Scientist: This site sets leucines and alanines beside a glutamate and a lysine, so how does a binder cover the greasy surface while accommodating the charges? The target is a DUF982 domain-containing protein from Rhizobium, possibly just one domain of it.

Target sequence: MIRKSLRNQTYPLTPTELKLCQRAFDAFLVERSAARDSEEAEVAAALIIELYQKGIRDEKQLLLLAKAADGRA

Starting minibinder: SRAYEEALDLVVQTMNEQDPDRLERLFQRLVDAIRRDKREAAGGDRRLARIVEMFERIGRAVGEVAAAKIPRLRREANQ

Colleague: The structures and binding effects here are all computed, not measured. The binder's first helix lies against target Glu50, Leu51, Lys54 and Ile56, reaching Gln61 and Leu65. Its third helix meets target Val43, Leu47 and the stretch from Leu64 to Ala69. Each variant mutates the template, meaning the best binder so far.

Scientist: What happens with Leu8 to Asn and Val12 to Lys, in the first helix?

Colleague: Predicted binding is weaker. In the template, Leu8 rests against target Leu51 and Lys54, and Val12 against target Lys54 and Ile56. The variant has no reliable placement. Polar groups probably suit this hydrophobic patch poorly, and the new lysine may repel target Lys54.

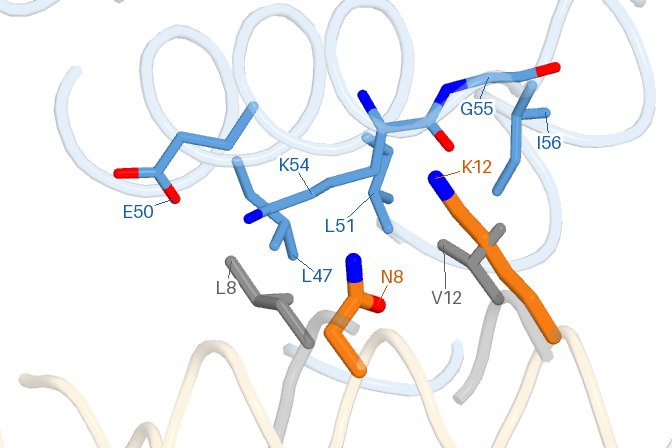
Leu8 to Asn and Val12 to Lys, overlaid on the template's pose near target Leu51, Lys54 and Ile56, with old side chains gray, new ones orange and target residues blue. Throughout, dashed lines are the polar contacts of just the one model drawn; a bond that most other predictions lack is treated as absent in the text.

Scientist: And Asp9 to Tyr with Met15 to Trp?

Colleague: That variant underperforms in silico. Asp9 forms a salt bridge with target Lys54, while Met15 lies against target Gln61 and Leu65. With the aromatics, the docking is uncertain. Losing the charge could hurt, as could replacing a flexible chain with a bulky ring.

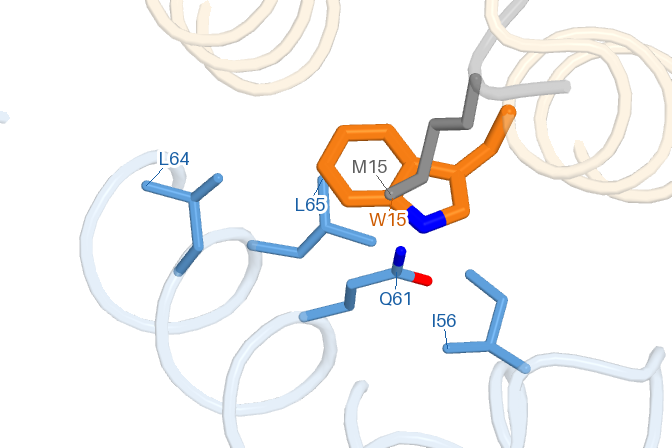
Met15 to Trp, beside target Ile56, Gln61 and Leu65.

Scientist: In the third helix, what about Arg50 to Val and Met54 to Leu?

Colleague: It comes out behind in the prediction. Binder Arg50 reaches target Val43 and Ala69, and binder Met54 spans target Leu47, Leu65 and Ala69. Shorter, branched replacements may lack that reach, though there is no trustworthy pose to check.

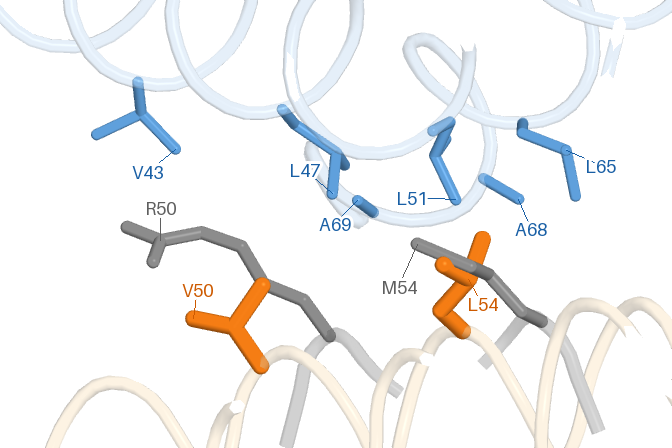
Arg50 to Val and Met54 to Leu, near target Val43, Leu47, Leu65 and Ala69.

Scientist: How about Glu5 to Tyr with Val12 to Gln?

Colleague: By the model, it is less likely to bind, and its position is unresolved. Tyrosine cannot keep Glu5's salt bridge to target Lys54, and glutamine puts an amide where valine meets target Ile56. Either could be responsible.

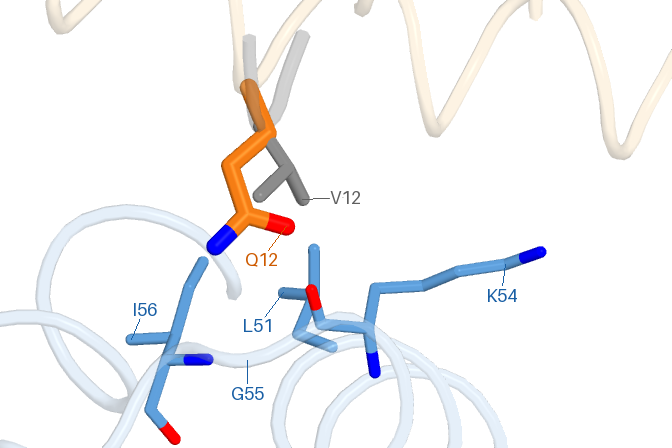
Val12 to Gln, overlaid on the template's pose near target Lys54, Gly55 and Ile56.

Scientist: What do Leu8 to Ile and Arg57 to Lys do?

Colleague: Predicted binding is far stronger, and this becomes the template. Ile8 keeps target Leu51 and Lys54 and adds Glu50. Lys57 meets target Gly71, whereas arginine lies along target Leu64 and Ala68.

The whole binder shifts. Val11 gains target Leu65, Val12 gains target Gly55, and Asn16 hydrogen-bonds to that glycine's backbone. Binder Met54 leaves target Leu47 and Leu65, and Asp9 loosens against target Lys54 while keeping its salt bridge. A closer fit to the Gly55 loop may explain the gain, but neither mutation can take sole credit.

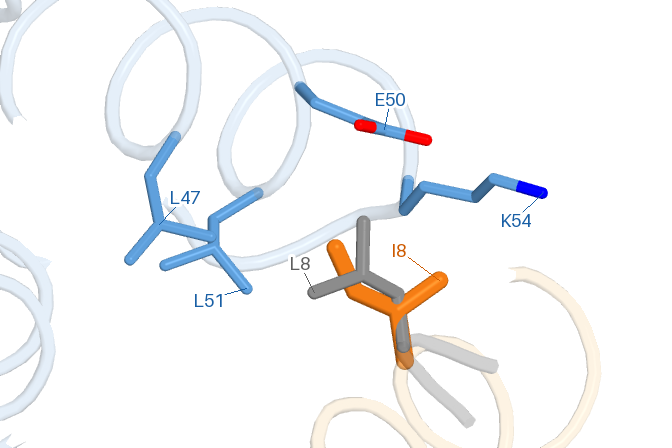
Leu8 to Ile, among target Leu47, Glu50, Leu51 and Lys54.

Scientist: From there, what about Val12 to Trp and Met54 to Ala?

Colleague: The variant falls far behind in the prediction, with no dependable pose. Val12 nestles against target Lys54, Gly55 and Ile56, where tryptophan is probably too large. Alanine may also give up methionine's remaining contact with target Ala69.

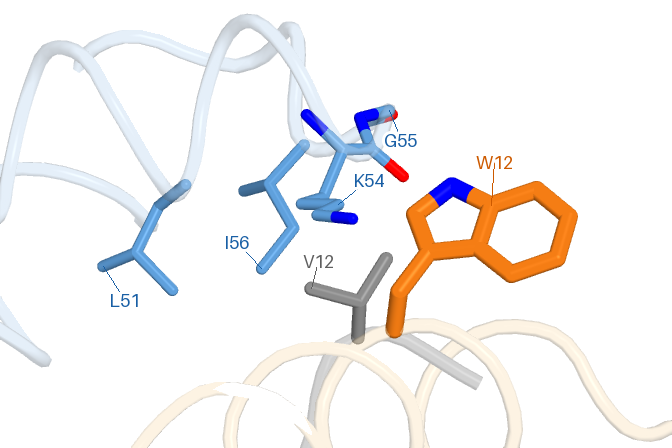
Val12 to Trp, beside target Lys54, Gly55 and Ile56.

Scientist: And Asp9 to Glu with Val65 to Ile?

Colleague: Predicted binding is about the same, so the template stays. Glu9 keeps the salt bridge and lies closer along target Lys54. Binder Ile65 firms up a marginal contact with target Leu64, and Val12 gains target Leu51. Extra contact does not automatically bring a benefit.

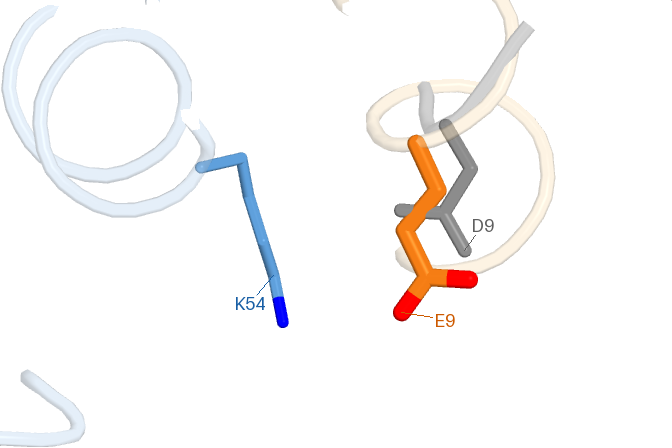
Asp9 to Glu, next to target Lys54.

Scientist: What of Ile8 back to Leu, with Val62 to Asn?

Colleague: It underperforms badly in silico. Leu8 touches target Glu50, Leu51 and Lys54 just as isoleucine does, while Asn62 loses valine's faint contact with target Leu65. Those contacts hardly explain so large a drop. Asparagine might unsettle the third helix.

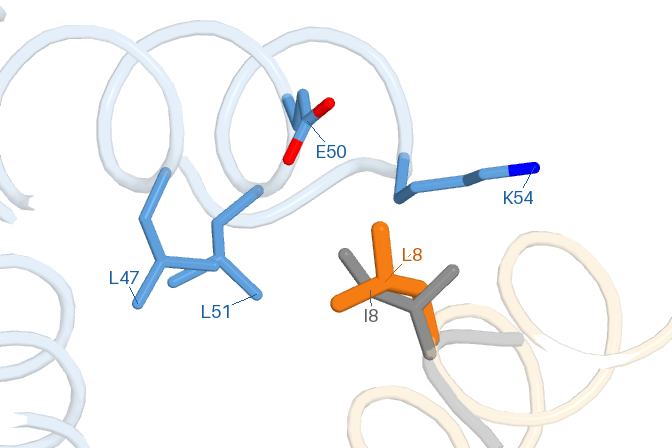
Ile8 to Leu, near target Glu50, Leu51 and Lys54.

Scientist: How do Met15 to Ser and Lys57 to Leu fare?

Colleague: Predicted binding is much weaker. Met15 spans target Ile56, Gln61 and Leu65, but serine reaches only Ile56. Leu57 merely grazes target Ala68 and Gly71, where lysine rests against Gly71. Both positions lose reach, which plausibly leaves target surface uncovered.

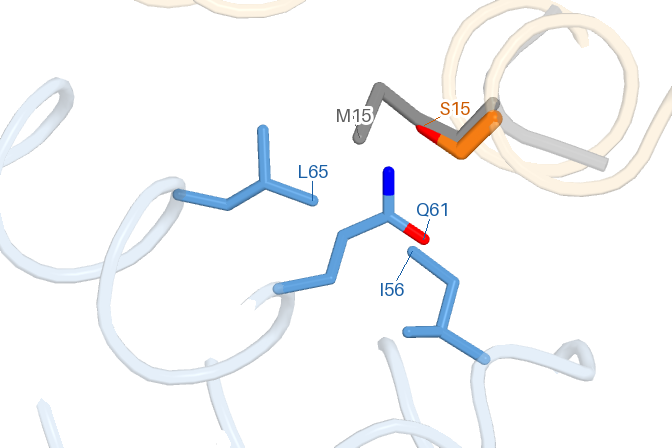
Met15 to Ser, with target Ile56, Gln61 and Leu65.

Scientist: What about Tyr4 to His with Ile34 to Val?

Colleague: The model makes this variant far less likely to bind. Tyr4 leans on target Glu50 and hydrogen-bonds to it, whereas His4 only brushes it here. Lys57 also loses target Gly71. Position 34, in the second helix, has no consistent target contact either way, so any effect may come through the binder's fold.

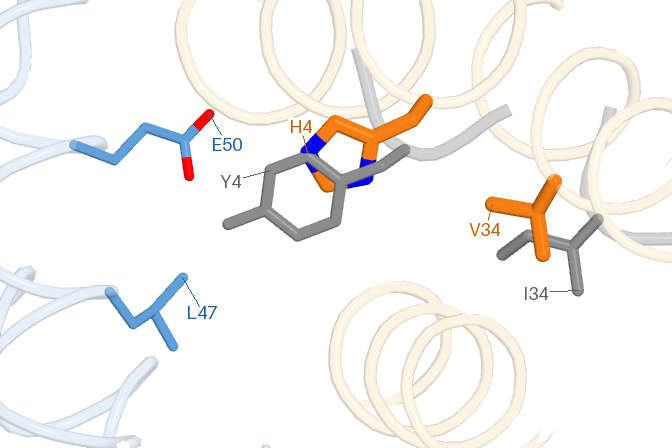
Tyr4 to His and Ile34 to Val, with target Leu47 and Glu50.

Scientist: And Asp9 to Gln with Val11 to Met?

Colleague: It comes out behind in the prediction. Gln9 touches target Lys54 but cannot form the salt bridge, and Met11 loses valine's hold on target Leu65. Binder Ile58 gains target Leu47 and Leu65, yet Tyr4 loosens against target Glu50 and Ile8 leaves target Leu51. The first helix seems less well seated.

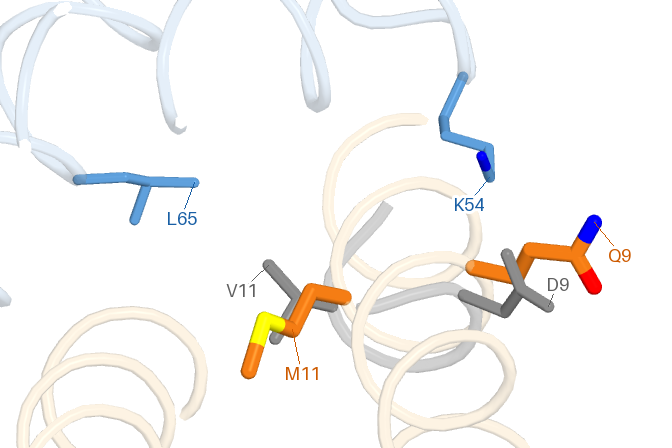
Asp9 to Gln and Val11 to Met, near target Lys54 and Leu65.

Scientist: What follows from Lys57 to Ser and Val62 to Gly?

Colleague: Much weaker predicted binding, with no settled placement. Serine probably cannot reach target Gly71 as lysine does. Glycine removes the side chain that skims target Leu65, and its flexibility tends to destabilize helices.

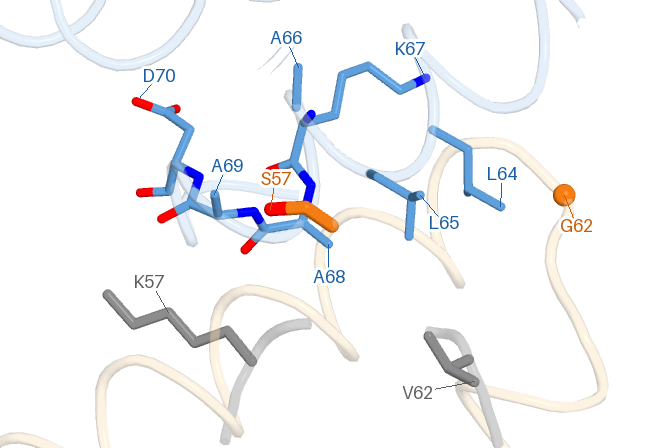
Lys57 to Ser and Val62 to Gly, overlaid on the template's pose beside target Leu64 through Asp70.

Scientist: How about Arg46 to Pro with Gly59 to Ala?

Colleague: It is roughly level in silico and is not carried forward. Neither third-helix position holds the target before or after. Elsewhere, binder Glu5 loses both its salt bridge to target Lys54 and its closeness to the like-charged target Glu50, changes that may cancel.

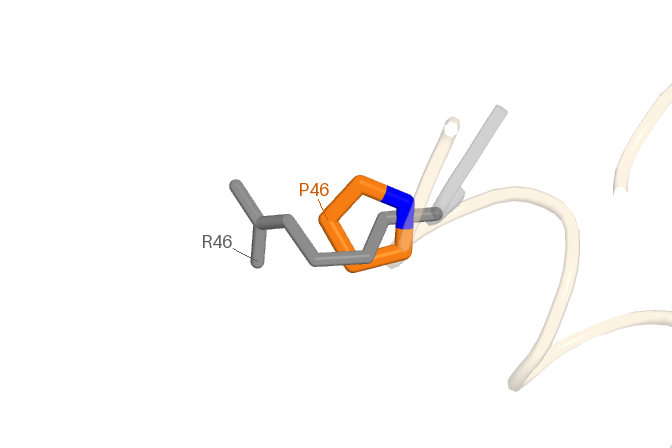
Arg46 to Pro, with no target residue near enough to draw.

Scientist: And Glu5 to Ser with Ile8 to Leu?

Colleague: Predicted binding is essentially unchanged, and the template stays. Ser5 only grazes target Lys54, giving up glutamate's attraction and repulsion together. Leu8 keeps target Leu51 and Lys54, though not Glu50. Leucine thus seems tolerable, which casts suspicion on Asn62 in the earlier pairing.

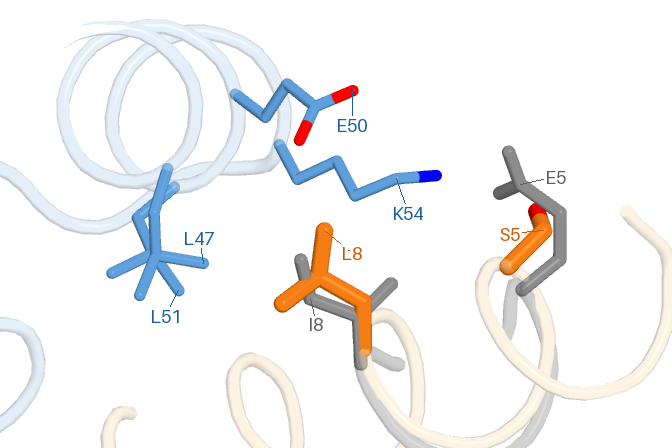
Glu5 to Ser and Ile8 to Leu, near target Glu50, Leu51 and Lys54.

Scientist: What about Glu5 to Ile with Asn16 to Val?

Colleague: That variant heavily underperforms in silico and cannot be placed with confidence. Valine's side chain cannot replace Asn16's hydrogen bond to the target Gly55 backbone. Since Glu5's salt bridge appears dispensable, I suspect that lost hydrogen bond, although a greasy Ile5 beside target Glu50 and Lys54 could also hurt.

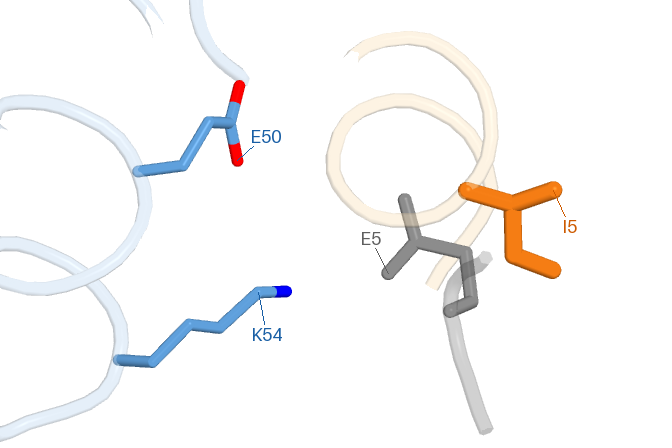
Glu5 to Ile, beside target Glu50 and Lys54.

Scientist: And Tyr4 to His with Lys57 back to Arg?

Colleague: It comes out ahead in the prediction and becomes the template. Here His4 keeps tyrosine's contact and hydrogen bond with target Glu50. Arg57 retains target Gly71, adds Asp70 and hydrogen-bonds to the target Ala69 backbone. Those additions suggest that arginine's longer reach and guanidinium group help, though the mutations are not separated. Histidine can evidently fit, hinting that Val34 contributes to the earlier drop.

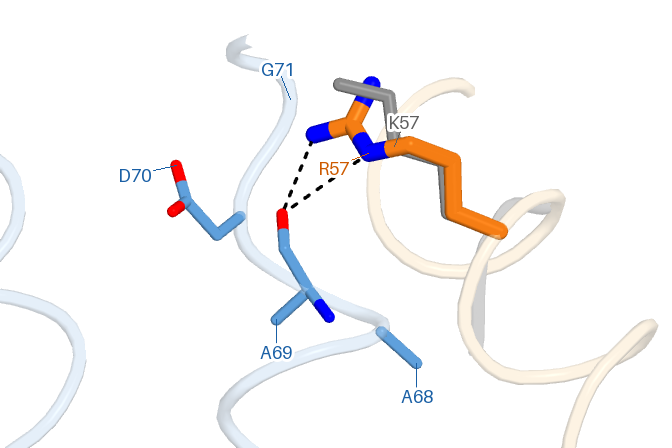
Lys57 to Arg, with target Ala68, Ala69, Asp70 and Gly71.

Scientist: Which design is best overall?

Colleague: That one, with far stronger predicted binding than the start and a confidently modelled interface. Because Arg57 is restored, its only net mutations are Tyr4 to His and Leu8 to Ile.

Final sequence: SRAHEEAIDLVVQTMNEQDPDRLERLFQRLVDAIRRDKREAAGGDRRLARIVEMFERIGRAVGEVAAAKIPRLRREANQ

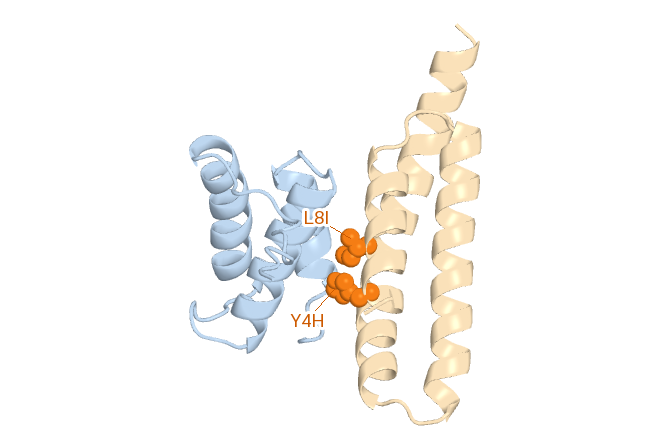
The final complex, with the target pale blue, the binder pale orange and the side chains that differ from the start as orange spheres.

Scientist: So what does this target want from a binder?

Colleague: The predictions favor a hydrophobic stripe on the first helix: isoleucine or leucine at 8 against target Leu51 and Lys54, a compact Val11 against target Leu65, Val12 against the target's Gly55 loop, and a long, flexible Met15 across target Ile56, Gln61 and Leu65. From the third helix, Met54 and Ile58 together cover target Ala68 and Ala69.

Around these, they favor polar partners: a hydrogen-bonding ring at 4 for target Glu50, an acid at 9 for target Lys54, Asn16 for the target Gly55 backbone, and Arg57 for the target Ala69 backbone.

They disfavor large or polar residues at 12, shortened side chains at 15 or 57, and loss of the acid at 9 or the amide at 16. Val62 and Ile34 also look worth keeping, despite little or no target contact. Because the mutations come in pairs, each of these single-position preferences remains an inference.